# Designing a minibinder for a flavodoxin-like protein

The target is a flavodoxin-like domain-containing protein from Bacteroidales.

Target sequence: MSTMKTRILALLTLVVMCTAGTFAQDRKILVAYFSWSGNTQHVAEYIARQTGGTLFRIEPVKPYPTEYTPCTEVAKAEKEQNARPAIKNRVADWDSYDTVFIGCPVWWWTAPMIINTFAESYNFKGKTVVPFCTYASTYRDETLAKIAELTPDARHLKGFGAVDRNTEGITEWLKEIKLAK

Starting binder: MLEIIKKFLKENPEKVLEAMKILGLEKKFDITADEIRKVLKYAGLNADGFPDDDLKIAFKEFRIKMYFPR

In silico complex, binder last:
């Protein structure tokens, strides 16, 4: 009697541990981002470390100018033309990701047009999207809202804005939305 | 005059951004020198008689910094 109860309890303990492990493995996280100066890349790398997520850098077919003023002019033209700059890489195993962070700098009051290209290139039904951005002083909330607007079929969690590349507050935010490792 | 304008913009960014909102110029790409004078006057700098080019150079740099951060 006690030997059988001990074996049953050990089996039930093992099943609970295995199912708990499978729940953790089923929450695959992608951290997708566009970065020009490196600020958004720095923040994305921090998010990936804190969540166990896989980084995906959104890479334009046509590189943006490395000089500041020419880059702002290309970005202005893209916004005025409602452009869809082409992306040269793709996410492998898109369907495997349940949660997708989407990050970018603030460019001219909103997300860069290449984020429109990314959002329109994939099926977000059944996924959770978490917006993030890097900014100086303005248009954080509007940029986070734009990312959510571009992914209307997804569920959305509270986004985050980092000033420049400052990672302060990110771990607390990730715990609040229950994605911290 | 360029340095005077740049210093004012650096020291008073929130006043200038608020003036832009109030004057309906916040999301206007092609802002004129006269519109810049109105923004600066509202924010506390009388720029009457400042050269148009100085106003445009300083304000372009400011708006890029505020609306297109590195």
């Amino acid at each position: 009697m006690s030997t059988m109860k001990t074996r049953i309890l050990a089996l039930l303990t093992l099943v609970v541990m295995c199912t708990a492990g499978t729940f953790a493995q089923d929450r695959k996280i992608l951290v997708a981002y566009f970065s020009w100066s490196g600020n958004t890349q720095h923040v994305a790398e921090y998010i990936a470390r804190q969540t166990g997520g896989t980084l995906f850098r959104i890479e334009p077919v046509k590189p943006y100018p490395t000089e500041y003023t020419p880059c702002t002019e290309v970005a202005k033209a893209e916004k005025e033309q409602n452009a869809r700059p082409a992306i040269k890489n793709r996410v492998a195993d898109w369907d495997s990701y349940d949660t997708v962070f989407i990050g970018c700098p603030v460019w001219w009051w909103t997300a860069p047009m290449i984020i429109n290209t990314f959002a329109e290139s994939y099926n977000f039904k059944g996924k959770t999207v978490v917006p993030f951005c890097t900014y100086a002083s303005t248009y954080r909330d509007e940029t986070l809202a734009k990312i959510a607007e571009l992914t209307p079929d997804a569920r959305h969690l509270k986004g985050f804005g980092a000033v420049d590349r400052n990672t302060e507050g990110i771990t607390e935010w990730l715990k609040e939305i229950k994605l911290a490792k | 005059m360029l340095e005077i304008i740049k210093k004012f913009l650096k020291e008073n960014p929130e006043k200038v951004l608020e003036a832009m909102k109030i004057l309906g110029l916040e999301k206007k790409f092609d802002i004129t020198a006269d519109e810049i004078r109105k923004v600066l006057k509202y924010a506390g700098l009388n720029a009457d008689g400042f050269p148009d080019d100085d106003l445009k150079i300083a304000f372009k740099e400011f708006r890029i910094k505020m609306y297109f951060p590195r």

All structures and changes in binding described here come from prediction, not experiment.

## The binder's tail and nearby positions

Q: What do the binder substitutions Tyr67Leu and Phe68Ile do to the starting design, our initial reference?

A: The variant is inferior by the score and has no reliable pose. In the reference, Tyr67 ends helix 4 against the target's Trp108, Trp109 and Tyr139. Phe68, in the tail, nestles among the target's Tyr68, Cys71, Thr72, Ala75, Trp107 and Trp108. Smaller, branched side chains may match these aromatic surfaces poorly.

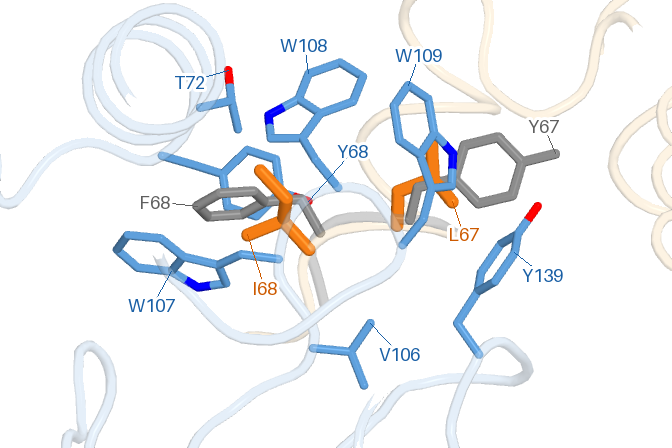
Phe68Ile and Tyr67Leu near the target's Tyr68, Trp107 and Trp108, with old side chains gray, new ones orange and target residues blue. The close-ups each come from a single predicted structure, whose polar contacts are dashed; the text counts only contacts that most of the models share.

Q: How do Glu26Phe, Phe68Met and Arg70Phe fare?

A: They are far inferior, and the binder cannot be placed with confidence. Phenylalanine cannot reproduce the hydrogen bond from loop residue Glu26 to the target's Tyr139, and methionine lacks Phe68's flat ring. Either loss could matter, as could the new ring at 70.

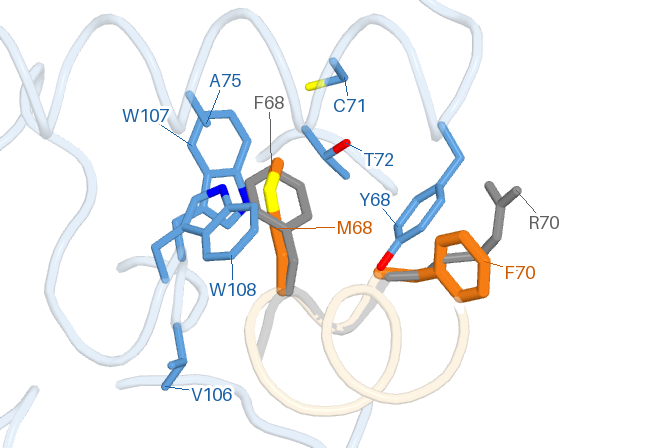
Phe68Met and Arg70Phe beside the target's Tyr68, Trp107 and Trp108.

Q: What about Phe29Val, Tyr67Glu and Pro69Phe?

A: The score rates this round inferior, with an uncertain pose. Loop residue Phe29 normally lies against the target's Lys76, Lys79, Glu80, Trp108 and Trp109, and valine offers less surface. Glutamate brings charge to an aromatic patch, while phenylalanine may crowd Pro69's place beside the target's Val106, Tyr135 and Ala136.

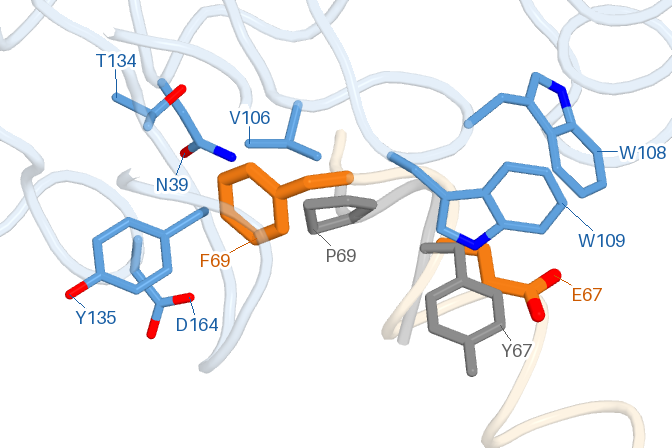
Pro69Phe and Tyr67Glu near the target's Val106, Trp108 and Tyr135.

## The edges of the interface

Q: What follows from Phe29Met, Lys60His and Arg70Met?

A: The score is essentially unchanged. Met29 touches only the target's Trp108, and His60 gives up the salt bridge to its Glu73. Met70 keeps a backbone hydrogen bond to the target's Ser37 but loses that to Asn39, and Met66 loses its bond to Thr138. New packing of Met70 and Phe68 on the target's Trp36 may compensate.

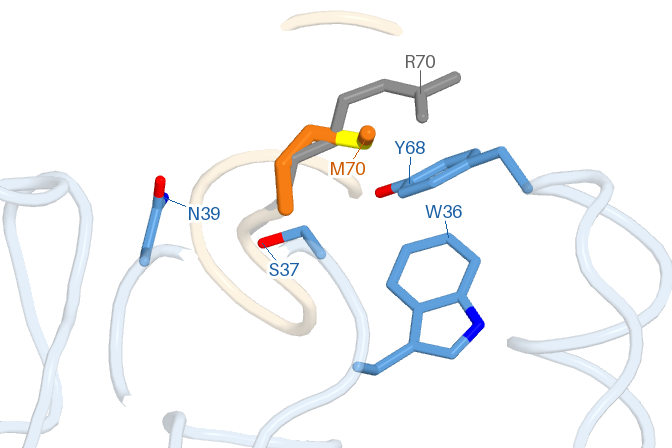
Arg70Met with the target's Trp36, Ser37, Asn39 and Tyr68.

Q: And Phe29Met with Ile64Val and Tyr67Arg?

A: This combination is inferior and yields no dependable pose. Met29 was tolerated in the previous round, so suspicion falls on helix 4. Valine shortens a side chain resting on the target's Tyr68 and Trp108, and arginine replaces the ring at 67 with a flexible, charged chain.

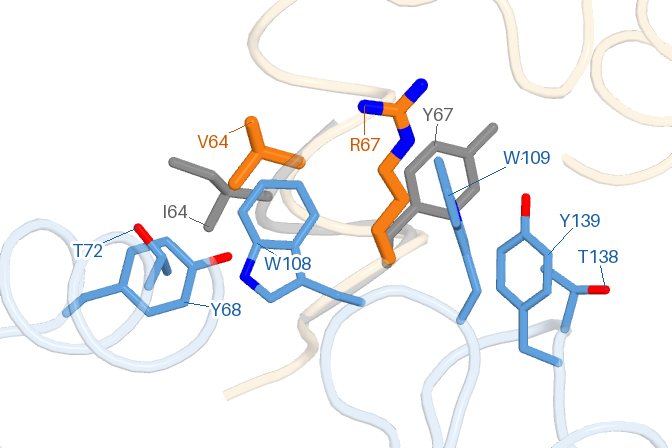
Tyr67Arg and Ile64Val near the target's Tyr68, Trp108 and Tyr139.

Q: How do Ile64Tyr, Lys65Arg and Phe68Trp compare?

A: By the score they are inferior, and the placement is unresolved. Lys65 only grazes the target, so the larger side chains at 64 and 68 seem likelier causes. Both positions adjoin the target's Tyr68 and Trp108, where room may be limited.

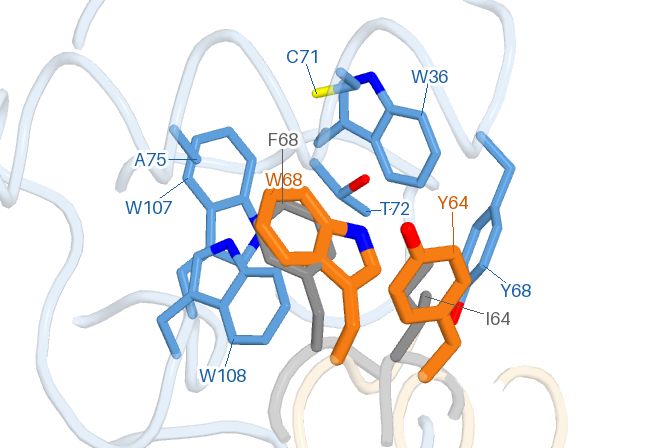
Phe68Trp and Ile64Tyr beside the target's Tyr68, Thr72 and Trp108.

Q: What happens with Leu17Lys and Asp30Leu?

A: An inferior design results, without a trustworthy pose. Leucine cannot form Asp30's salt bridge to the target's Lys76. Leu17, in helix 2, hardly reaches the target's Thr138, but a charge there might disturb the binder's own fold.

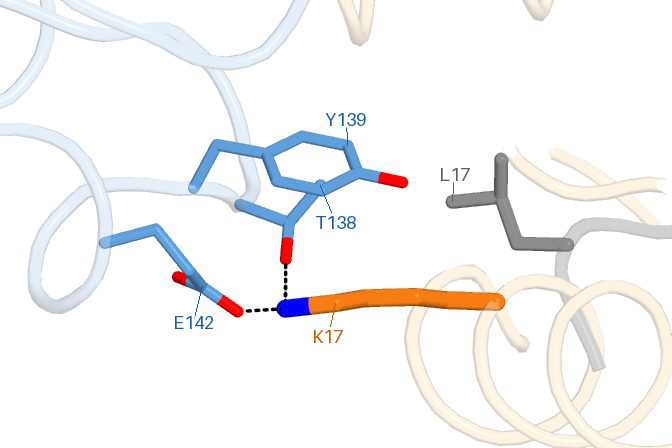
Leu17Lys near the target's Thr138, Tyr139 and Glu142.

## Helix 4 and the adjoining tail

Q: What is the effect of Phe68Trp with Arg70Ala?

A: The pair scores as inferior and has no convincing pose. Alanine could still make Arg70's backbone hydrogen bonds, though it offers less packing against the target's Tyr68. Tryptophan may be too large for Phe68's pocket, but the two effects cannot be separated.

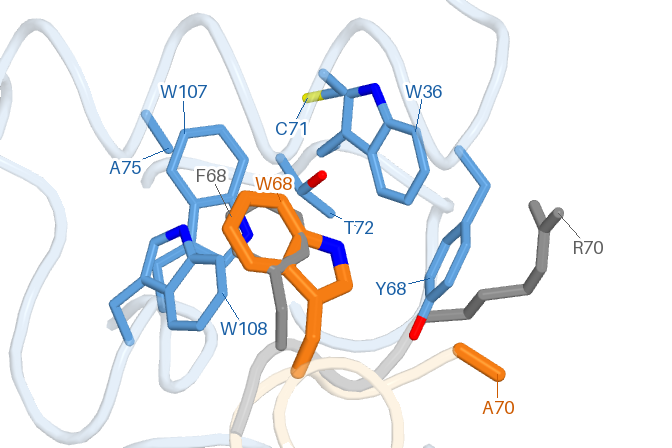
Phe68Trp and Arg70Ala with the target's Trp36, Tyr68 and Trp107.

Q: Where do Ile64Arg and Tyr67Phe lead?

A: The variant is superior by the score and becomes the reference. Arg64 retains isoleucine's contacts, adds packing and a hydrogen bond with the target's Thr72, and forms a salt bridge with Glu73. Its long chain seems suited to crossing aromatic surface to reach polar partners. Phe67 keeps tyrosine's packing and backbone hydrogen bond to the target's Trp108, suggesting the hydroxyl is dispensable.

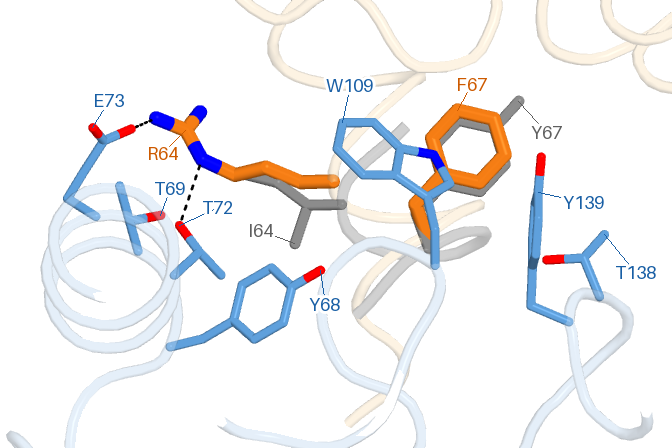
Tyr67Phe and Ile64Arg near the target's Thr72, Glu73, Trp109 and Tyr139.

Q: How does that reference respond to Arg63Trp and Phe68Lys?

A: The result is far inferior, with no credible pose. Arg63 merely brushes the target's Trp108 and Trp109. Lysine at 68 would put a charge in a largely nonpolar pocket, probably the greater cost.

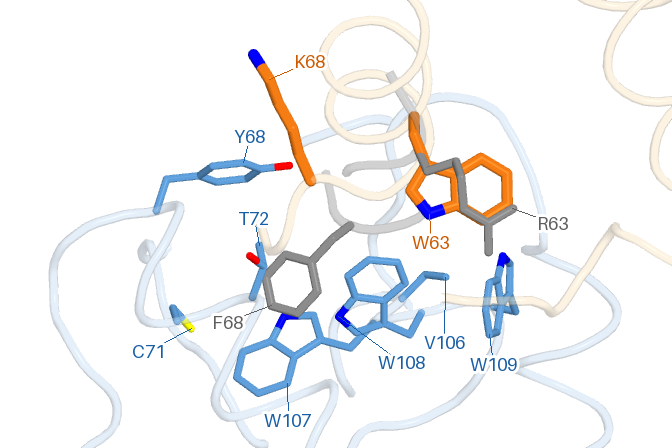
Phe68Lys and Arg63Trp beside the target's Trp107, Trp108 and Trp109.

## Around the target's Lys76 and Tyr68

Q: What comes of Phe29Trp and Arg70Thr?

A: They are about level with the reference, which stays. Trp29 keeps phenylalanine's contacts except with the target's Lys79. Thr70 preserves the backbone hydrogen bond to the target's Ser37 and the packing on its Tyr68, so arginine's charge appears unnecessary.

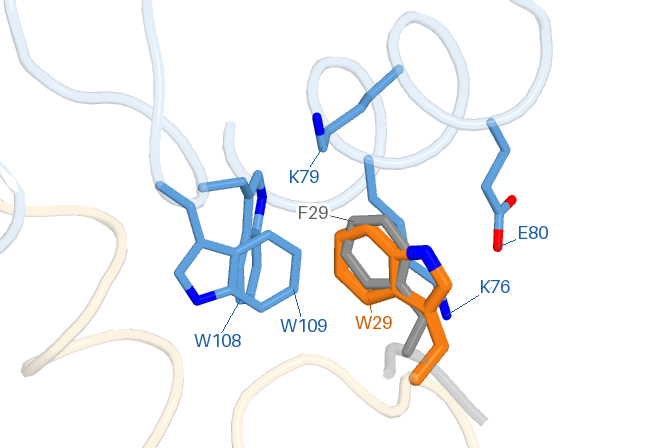
Phe29Trp with the target's Lys76, Lys79, Glu80, Trp108 and Trp109.

Q: What of Arg64Tyr, Lys65Asp and Phe68Leu?

A: The score finds them far inferior, and the pose is in doubt. Tyrosine cannot make Arg64's salt bridge to the target's Glu73, and leucine may underfill Phe68's pocket. Lys65's faint contact says little about its charge reversal.

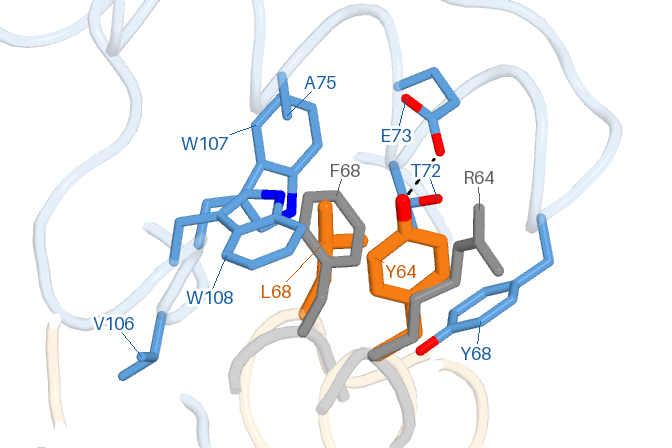
Phe68Leu and Arg64Tyr near the target's Tyr68, Thr72 and Glu73.

Q: How do Phe29Asp and Asp30Trp perform?

A: They are inferior to the reference. Asp29 forms a salt bridge with the target's Lys76, but gives up phenylalanine's packing and sits near the like-charged Glu80. Trp30 removes Asp30's similar repulsion yet finds no lasting contact. The lost packing probably outweighs the new bridge.

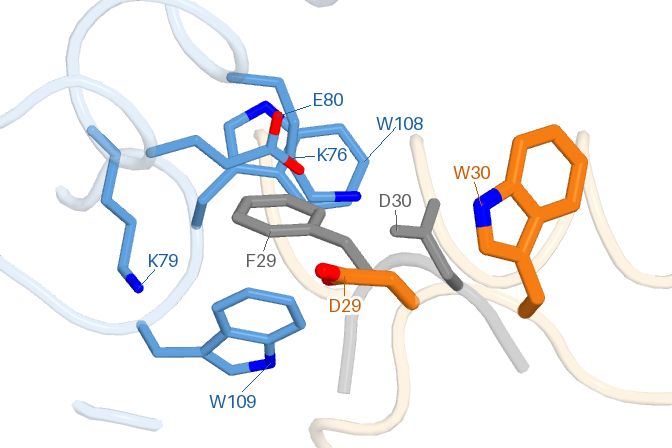
Phe29Asp and Asp30Trp beside the target's Lys76, Glu80 and Trp109.

## The tail and the helical scaffold

Q: What results from Ile4Phe and Pro69Ser?

A: This pair is superior and is carried forward. Position 4, in helix 1, makes no steady target contact before or after. Ser69 keeps the packing on the target's Tyr135 and Ala136 and adds hydrogen bonds to Val106, Trp107 and Thr134. Unlike proline, serine has a backbone NH and a hydroxyl to offer, which plausibly explains the gain. Phe67 also gains a backbone bond to the target's Trp109, while Phe68 loses its bond to the target's Tyr68.

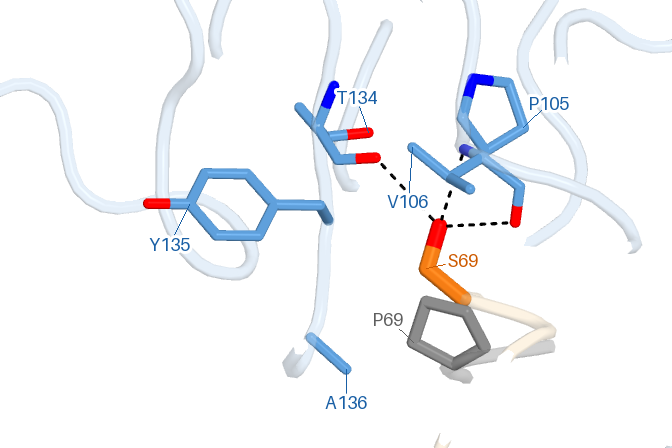
Pro69Ser with the target's Val106, Thr134, Tyr135 and Ala136.

Q: What do Leu2Lys, Asp53Ser and Arg63Lys bring?

A: By the score the design is superior, so it replaces the reference. Positions 2 and 53 have no steady target contact, and Lys63 only skims the target's Trp108. Glu26 regains a backbone hydrogen bond to the target's Trp109, but the contacts do not clearly explain the improvement.

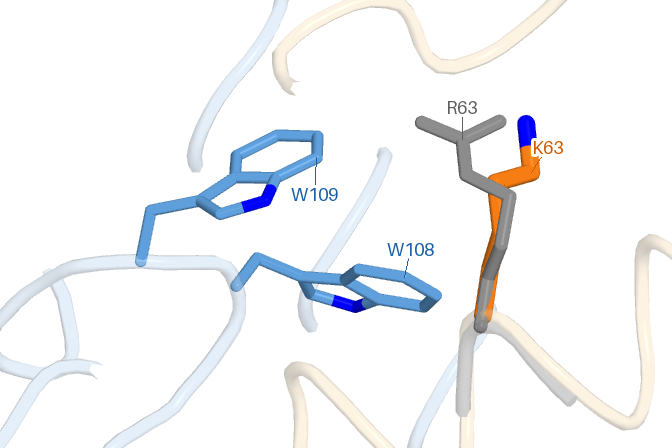
Arg63Lys near the target's Trp108 and Trp109.

## What this target wants

The best design carries Leu2Lys, Ile4Phe, Asp53Ser, Arg63Lys, Ile64Arg, Tyr67Phe and Pro69Ser. It is far superior to the start by the score, with a confidently predicted interface.

Final binder: MKEFIKKFLKENPEKVLEAMKILGLEKKFDITADEIRKVLKYAGLNADGFPDSDLKIAFKEFKRKMFFSR

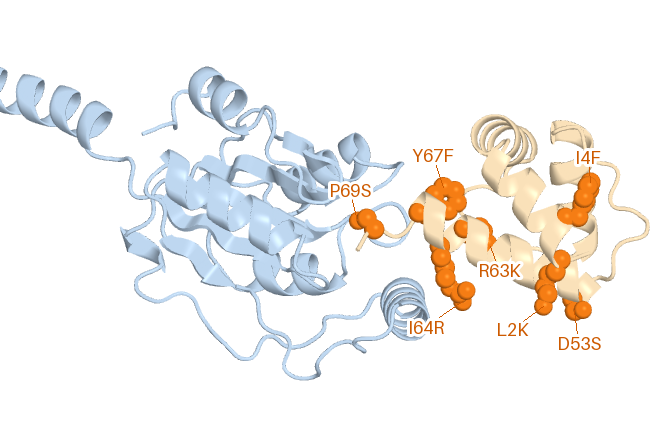
The final complex, with the target pale blue, the binder pale orange and side chains that differ from the start as orange spheres.

The predictions favor aromatic binder residues around the target's Trp108: phenylalanine or tyrosine at 67, and phenylalanine at 68. Every variant that replaces Phe68 or puts a nonaromatic residue at 67 is inferior, although each has other substitutions too.

They also favor polar partners around these rings: Arg64 reaching the target's Thr72 and Glu73, Ser69 bonding to the backbone of its Val106 and Thr134, and Glu26 retained beside its Tyr139. Position 29 appears to need a sizeable nonpolar side chain, while 70 accepts arginine, methionine or threonine. The predictions argue against charge at 67 or 68, and against trading the packing at 29 for a salt bridge.